# Reading an antibody interface on a MoaD/ThiS family protein

An aspartate in a surface loop offers both a negative charge and hydrogen-bonding backbone atoms to an approaching antibody. It belongs to the target, a MoaD/ThiS family protein from Sphingomonadales, and shares its site with several arginines and hydrophobic residues. The binder was an antibody Fv, and numbering here runs sequentially along each chain. All structures and changes in binding were predicted by computation, and none was checked by experiment.

Target sequence: MRICFFGKMGDVIGREVEIEIPASTATVAGLRRLLAEHFPAAAGALGEARLRACIADAMVNDSHSIAGVERVEFFPPLSGG

Starting Fv: VH: QVQLQESGPGLVKPSETLSLTCTVSGFSINNQDWHWVRQAPGKGLEWLGVIDPYEETYYNTPFTSRLTISVDTSKNQFSLKLSSVTAADTAVYYCARLRRRTESHWGQGTLVTVSS VL: EIVLTQSPDFQSVTPKEKVTITCRASQSIDSYLHWYQQKPDQSPKLLIKHGSTLLSGIPSRFSGSGSGTDFTLTINSLEAEDAATYYCQQAFDYPFTFGQGTKLEIK

In silico complex, binder last:
Amino acid sequence: MRICFFGKMGDVIGREVEIEIPASTATVAGLRRLLAEHFPAAAGALGEARLRACIADAMVNDSHSIAGVERVEFFPPLSGG
Amino acid sequence: QVQLQESGPGLVKPSETLSLTCTVSGFSINNQDWHWVRQAPGKGLEWLGVIDPYEETYYNTPFTSRLTISVDTSKNQFSLKLSSVTAADTAVYYCARLRRRTESHWGQGTLVTVSS
Amino acid sequence: EIVLTQSPDFQSVTPKEKVTITCRASQSIDSYLHWYQQKPDQSPKLLIKHGSTLLSGIPSRFSGSGSGTDFTLTINSLEAEDAATYYCQQAFDYPFTFGQGTKLEIK
């Protein structure tokens, strides 16, 4: 799965990264936890609700399935930069 | 099929507020970022700002004190207000859905003239 | 703010010739660059998304290339209908910005 990070997170982690997603990681919420394990310096920001997850160019909730998803994008809050 | 349509007054007096509405059809306004762009006659495209699904906004630096973008989800509309206008604000105004990786969608544009 | 500088500002071209328009970004934007065509009294039309991906329905004579700071739009065999103004636009970070435009005319 490709993961895109915009804003300051892109500066810390990289704009695009490729991550293997275990079958036990089924939702966006699980994906945030997996990414926090891979990138501990970003773990606080990854846990923030205002860090938007987008699939197919639409914002999705943390309960959204990631099964068969090829790309997830994370956008920072606009007011927080 | 997504369609965007600008509406509002084509003539605004100096020092007043320019007010436009974009009606979105064929697509829900929810969970998307919505943009305004303008183009002065004979000039290039100028990005004005964006509103996100949390109704948070980012305005281009020259407009931070004068621009308000808002959304009305019950009407599937988003709006632009630009206060204290001058002749320099005369432009065609576009509402748009601008994407980072995929297709964009633009309204047809509406000319707003600032004149006494 | 990410400044996009297009070259040339204006070009008059004979039909069937190759046209090259460049866009230079003031910092790396990876491949987050789009190319638009705008004809008089029309909204911008997206031609190329994300550096090099041609949109459905756009003629194959159009192509985009580049990444980082240097991007190119190419029209391999110019048609009369290609007379327009062309803009690059970055979608890397806010504020989104446009190049100043390249006006293309037919001789």

In the starting model, heavy CDR-H3 met that aspartate, target Asp57, along with target Phe6 and Phe75. Heavy CDR-H2 lay against target Met59 and Leu78, while the light chain reached target Phe6, Arg15, Glu16 and Leu78. Each variant was compared with the parent sequence, the best design up to that point.

## 1. Heavy p.Gln32Val and p.Arg99Trp

Heavy Gln32, in CDR-H1, grazed target Asp57 and Ala58. Heavy Arg99, in CDR-H3, rested against target Asp57, forming a salt bridge and a hydrogen bond to its backbone. With valine and tryptophan in their places, the variant was predicted to bind worse. No reliable pose emerged. Tryptophan may have crowded the target loop, but neither substitution was tested alone.

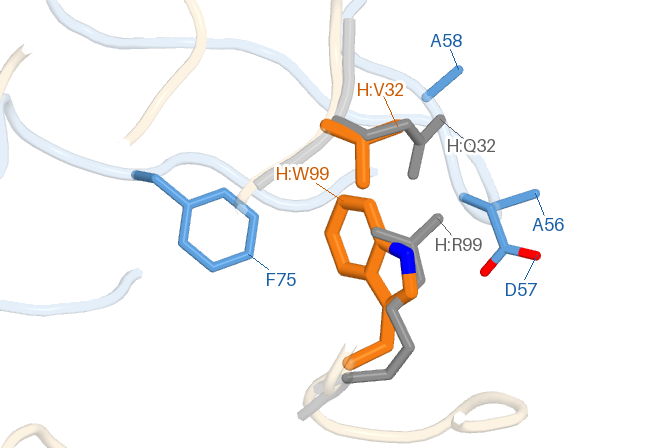
Heavy p.Arg99Trp and p.Gln32Val near target Ala56, Asp57, Ala58 and Phe75, with old side chains gray, new ones orange and target residues blue. Here and below, any dashes link polar atoms that lie close in one sampled model; some don't hold up in repeat predictions, and the text doesn't count them.

## 2. Heavy p.Glu56Leu

In CDR-H2, heavy Glu56 formed a salt bridge with target Arg50 and a hydrogen bond to the backbone of target Leu78. The predicted effect of leucine was negative, and the complex could not be placed with confidence. A hydrocarbon side chain can make neither polar interaction, which probably accounted for the loss.

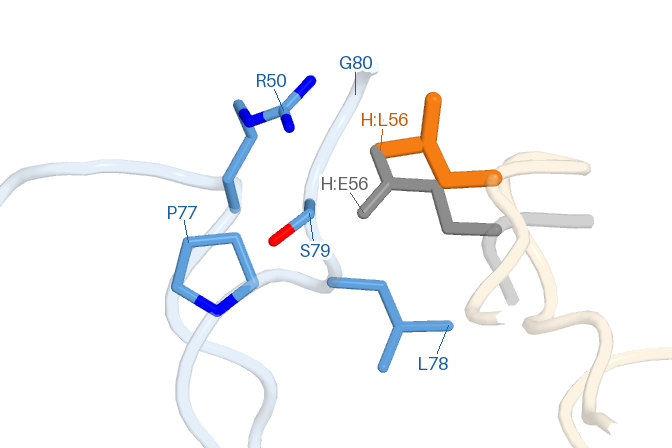
Heavy p.Glu56Leu beside target Arg50 and Pro77 through Gly80.

## 3. Light p.Tyr32His

Light Tyr32, in CDR-L1, lay against target Phe6 and hydrogen-bonded to target Glu16. Histidine made the Fv far less likely to bind, by the model. There was no dependable structure to inspect, but the smaller ring may have been unable to cover the phenylalanine and reach a polar partner at once.

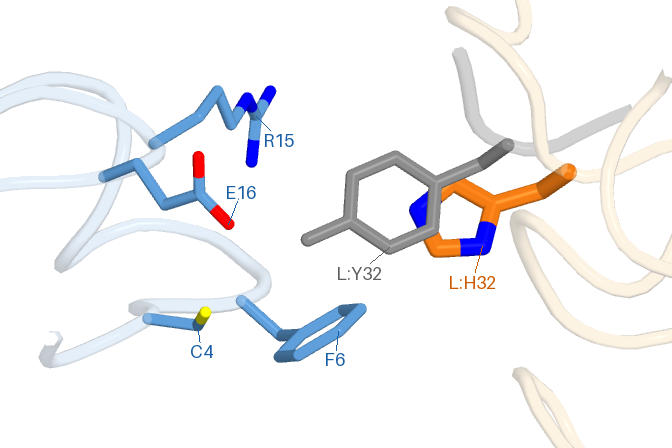
Light p.Tyr32His with target Cys4, Phe6, Arg15 and Glu16.

## 4. Heavy p.Glu56Asp and p.Arg99Ala

These substitutions shortened heavy Glu56, the partner of target Arg50 and Leu78, and trimmed heavy Arg99, the partner of target Asp57. The variant was predicted to bind better and became the parent sequence.

Heavy Asp56 kept the salt bridge and packed against target Leu78 instead of hydrogen-bonding to it. Heavy Ala99 still touched target Asp57, without arginine's polar bonds. Elsewhere, heavy Tyr54 gained contact with target Arg50 and heavy Thr102 with target Ala56, while heavy Tyr58 lost its packing against target Leu78. Shorter side chains may have let the loops settle more comfortably, although neither substitution can be credited separately.

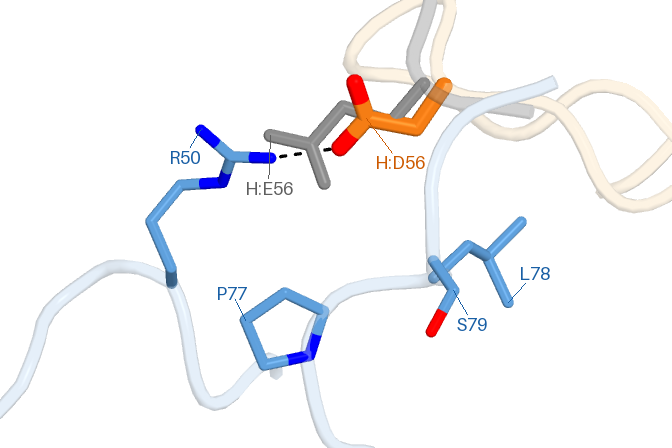
Heavy p.Glu56Asp with target Arg50, Pro77, Leu78 and Ser79.

## 5. Heavy p.Val50Pro

Heavy Val50, in CDR-H2, only brushed target Leu78. Proline left predicted binding about the same, and the parent sequence was retained. The new residue made the same glancing contact, perhaps because its nonpolar ring fills roughly as much space as valine.

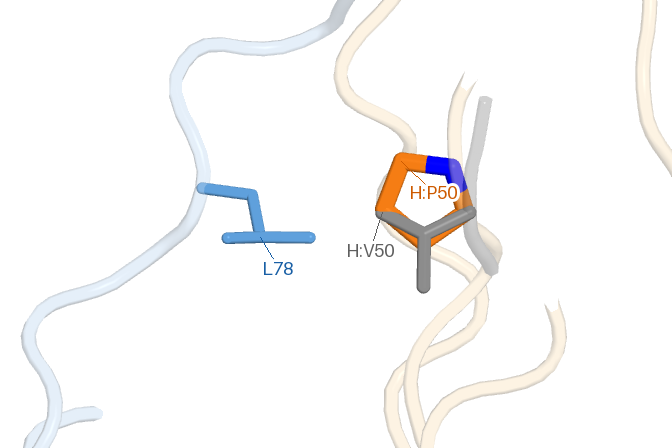
Heavy p.Val50Pro next to target Leu78.

## 6. Heavy p.Val50Ala

The same valine at the edge of target Leu78 was next replaced by alanine. This variant was predicted to bind far worse and yielded no trustworthy pose. So faint a contact does not explain so large a loss. Since proline was tolerated, the position may need enough bulk to support neighbouring antibody residues.

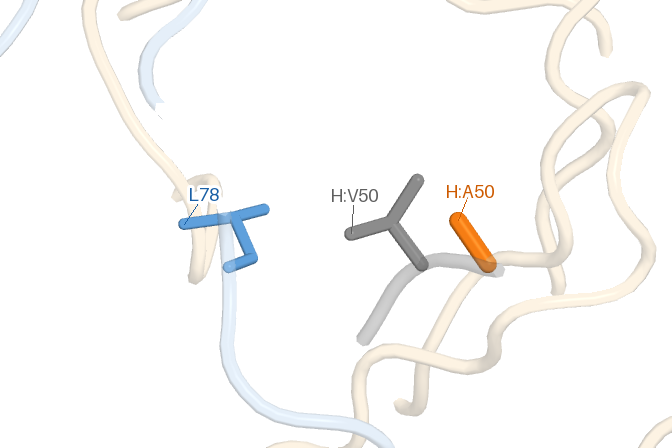
Heavy p.Val50Ala next to target Leu78.

## 7. Heavy p.Asp52Arg and p.Arg100Met

Heavy Asp52, in CDR-H2, sat against target Leu78. Heavy Arg100, in CDR-H3, lay across target Phe6 and Phe75 while its backbone hydrogen-bonded to target Asp57. Together, the substitutions had a strongly negative predicted effect, and the binding geometry was left uncertain. Arginine may have been too large at heavy position 52, or methionine may have lacked the flat, cationic group that suits aromatic rings. The pair could not separate these possibilities.

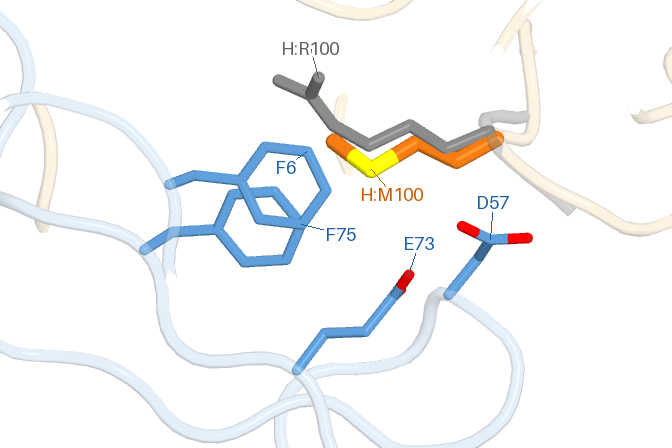
Heavy p.Arg100Met, laid onto the pose of the parent sequence, with target Phe6, Asp57, Glu73 and Phe75.

## 8. Heavy p.Tyr58Leu

By now, heavy Tyr58 in CDR-H2 merely skimmed target Leu78 and Ser79. With leucine there, the Fv was more likely to bind, by the model, and the substitution was carried forward. Heavy Leu58 had no persistent contact with the target, so contacts do not explain the gain. Removing a bulky, little-used ring may have eased the fit of the loop.

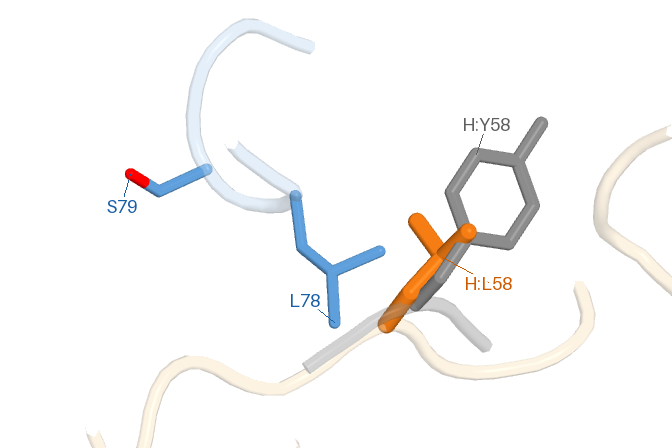
Heavy p.Tyr58Leu near target Leu78 and Ser79.

## 9. Heavy p.Arg101Ile

Heavy Arg101, in CDR-H3, packed against target Arg71, bringing like charges close, and its backbone hydrogen-bonded to target Asp57. The isoleucine variant was predicted to bind worse. It preserved both the packing and the backbone bond while removing the apparent repulsion, so these contacts offered no explanation. Arginine's charge may have been useful near the target's acidic residues.

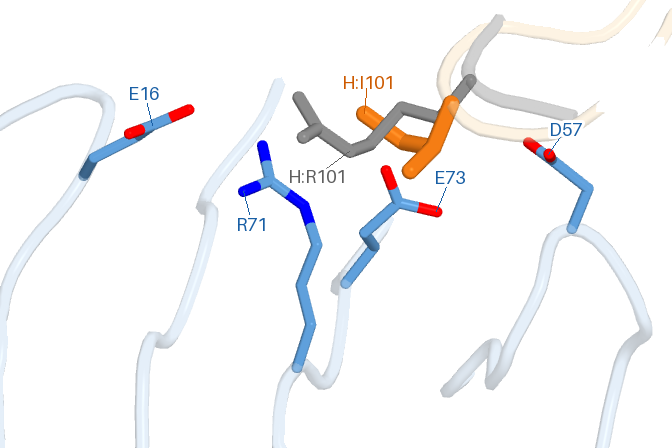
Heavy p.Arg101Ile among target Glu16, Asp57, Arg71 and Glu73.

## 10. Light p.Asp93Gly and p.Tyr94Asp

In CDR-L3, light Asp93 had only marginal contact with target Arg15 at this stage, and light Tyr94 leaned on target Leu78. The predicted effect of replacing both was negative. Light Gly93 made no lasting contact, light Asp94 still met target Leu78, and heavy Val50 now packed there too. A carboxylate is a poor partner for leucine and glycine can loosen a loop, so either substitution could have been responsible.

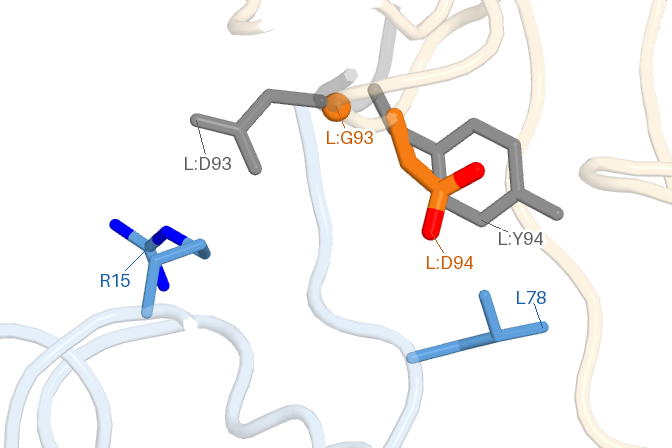
Light p.Tyr94Asp and p.Asp93Gly with target Arg15 and Leu78.

## 11. Heavy p.Asp33Phe

Heavy Asp33, in CDR-H1, formed a salt bridge with target Arg52. The phenylalanine variant was predicted to bind better and took over as the parent sequence.

The ring packed against target Cys54 and Met59, and target Arg52 found a new salt-bridge partner in heavy Asp56. Heavy Val50 gained packing against target Leu78, while heavy Asn31 lost its packing against target Met59. The likely benefit was that an aromatic ring covered nonpolar, sulfur-containing side chains without leaving the arginine unpaired.

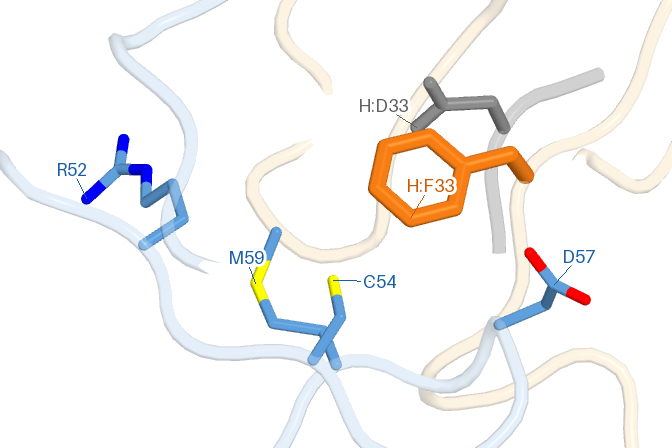
Heavy p.Asp33Phe with target Arg52, Cys54, Asp57 and Met59.

## 12. Heavy p.Asp52Ser

Heavy Asp52, still resting on target Leu78, was now changed alone. By the model, serine made binding less likely. It kept that packing, but heavy Asp56 lost its salt bridge with target Arg52 and gained a hydrogen bond to the backbone of target Leu78. Aspartate at heavy position 52 may therefore help hold an acidic loop toward the target arginine, a role that would also fit the loss in variant 7.

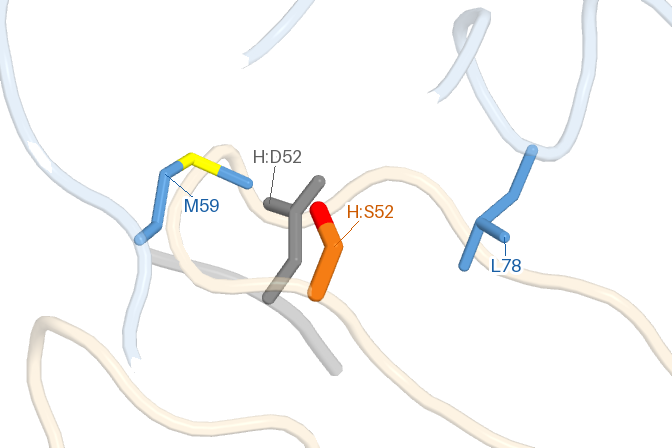
Heavy p.Asp52Ser near target Met59 and Leu78.

## 13. Heavy p.Arg101Ser

Serine replaced heavy Arg101, which lay against target Arg71 and bonded through its backbone to target Asp57. The predicted effect was negative. Serine kept the backbone bond and added a side-chain hydrogen bond to the same aspartate, but the packing against target Arg71 disappeared. Light Tyr32 also lost a hydrogen bond it had by then formed with target Glu73. Taken with isoleucine, this suggested that arginine's reach and charge outweighed its proximity to another cation.

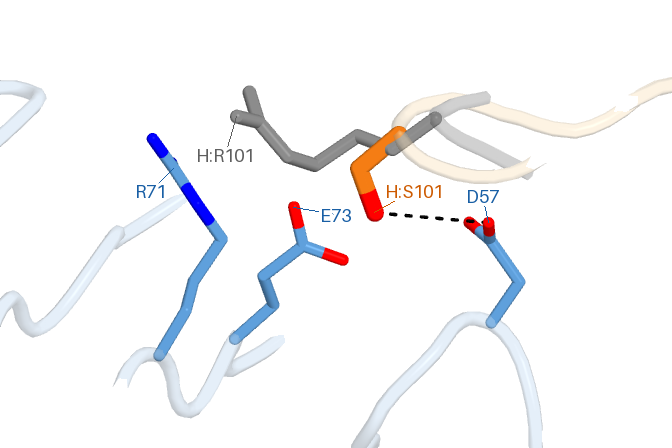
Heavy p.Arg101Ser with target Asp57, Arg71 and Glu73.

## 14. Heavy p.Tyr54Lys

Heavy Tyr54, in CDR-H2, lay over target Arg52 and Met59. Lysine was essentially neutral in the prediction, so tyrosine stayed. The new side chain touched the same residues, suggesting that its long aliphatic stem could stand in for the ring.

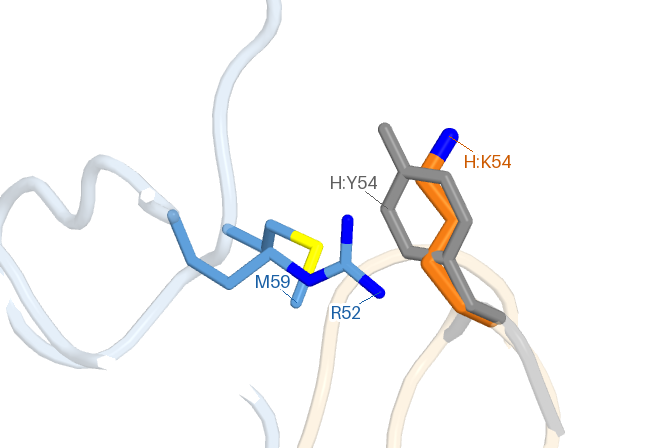
Heavy p.Tyr54Lys beside target Arg52 and Met59.

## 15. Heavy p.Thr102Leu

Heavy Thr102, in CDR-H3, nestled against target Ala56 and Asp57 and hydrogen-bonded to the aspartate through both backbone and side chain. With leucine, the Fv was predicted to bind worse. The packing and backbone bond survived, but the hydroxyl's bond was gone, which was the likeliest cause. Elsewhere, heavy Asp52 gained a salt bridge with target Arg52, and light Asp30 came close to the similarly charged target Glu16.

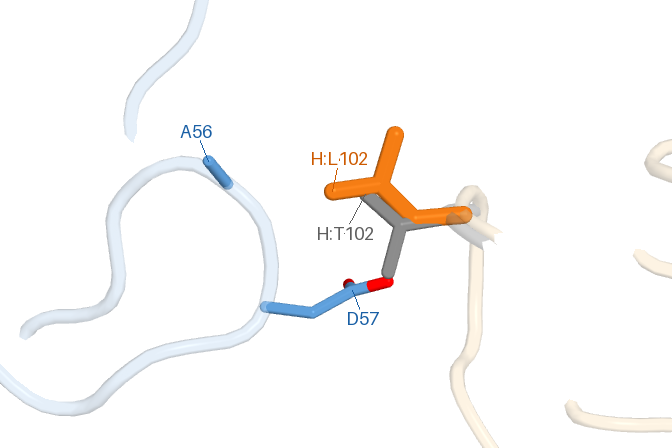
Heavy p.Thr102Leu with target Ala56 and Asp57.

## 16. Heavy p.Thr102Glu

Glutamate was next placed where heavy Thr102 met target Ala56 and Asp57. This variant was less likely to bind, by the model. Like leucine, glutamate kept the packing and backbone bond but lost the side-chain bond, and it also set a negative charge beside target Asp57. Both results pointed to a preference for a small hydrogen-bond donor.

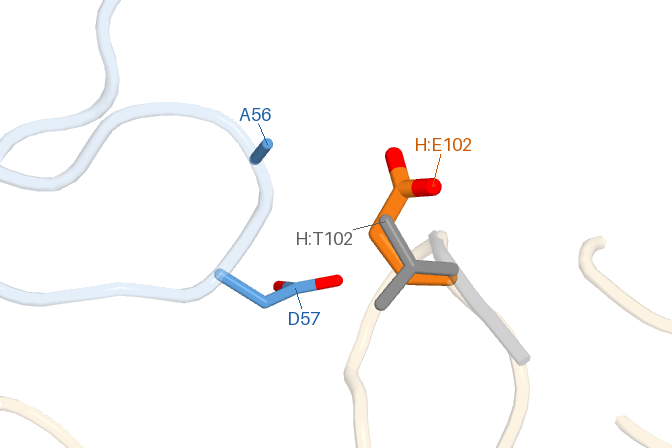
Heavy p.Thr102Glu with target Ala56 and Asp57.

## 17. Heavy p.Asn31Asp

Heavy Asn31, in CDR-H1, shared a backbone-to-backbone hydrogen bond with target Met59. Predicted binding hardly changed with aspartate, and the parent sequence stood. The bond persisted, presumably because it did not involve the side chain.

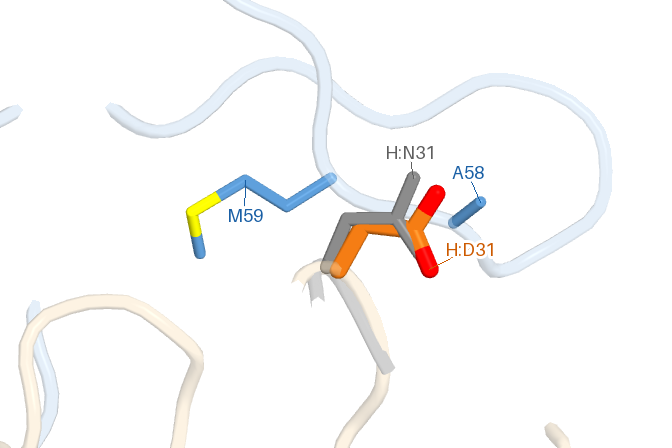
Heavy p.Asn31Asp near target Ala58 and Met59.

## The resulting design

The best design was variant 11, carrying heavy p.Asp33Phe, p.Glu56Asp, p.Tyr58Leu and p.Arg99Ala with an unchanged light chain. It was predicted to bind far better than the starting Fv, although confidence in its modelled interface was moderate.

Final Fv: VH: QVQLQESGPGLVKPSETLSLTCTVSGFSINNQFWHWVRQAPGKGLEWLGVIDPYEDTLYNTPFTSRLTISVDTSKNQFSLKLSSVTAADTAVYYCARLARRTESHWGQGTLVTVSS VL: EIVLTQSPDFQSVTPKEKVTITCRASQSIDSYLHWYQQKPDQSPKLLIKHGSTLLSGIPSRFSGSGSGTDFTLTINSLEAEDAATYYCQQAFDYPFTFGQGTKLEIK

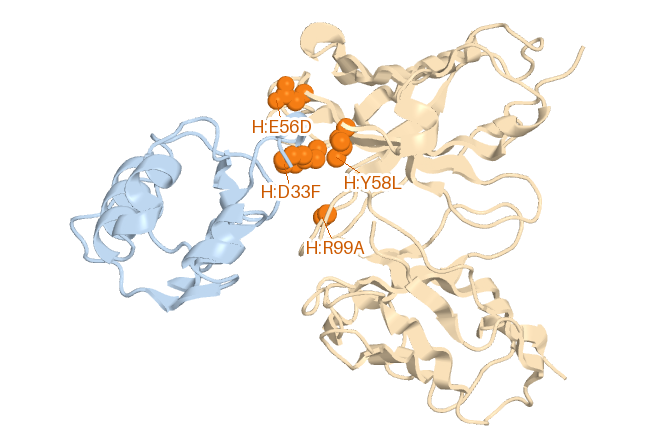
The whole final complex, with the target pale blue, the binder pale orange and side chains that differ from the start as orange spheres.

## What this target wants from a binder

Around target Asp57, the predictions favored backbone hydrogen bonds from heavy residues 100 to 102 and a hydroxyl from heavy Thr102. A salt bridge from heavy position 99 was dispensable, at least alongside heavy Asp56. Arginine was preferred at heavy position 101 despite neighbouring target Arg71.

On the nonpolar surfaces, they favored an aromatic ring at heavy position 33 against target Cys54 and Met59, and tyrosine at light position 32 against target Phe6. Heavy Arg100 covered target Phe6 and Phe75, and light Tyr94 met target Leu78, though neither was changed alone. In heavy CDR-H2, the preferred pattern was valine-like bulk at 50, aspartates at 52 and 56, the latter paired with target Arg52, and leucine over tyrosine at 58. Heavy positions 31 and 54 each tolerated the one alternative tried.

The predictions argued most clearly against shrinking light Tyr32 or heavy Val50, and against combining heavy p.Asp52Arg with p.Arg100Met. They also disfavored removing the acids at heavy positions 52 and 56, shortening heavy Arg101, or facing target Asp57 with a bulky hydrophobe or another carboxylate at heavy position 102.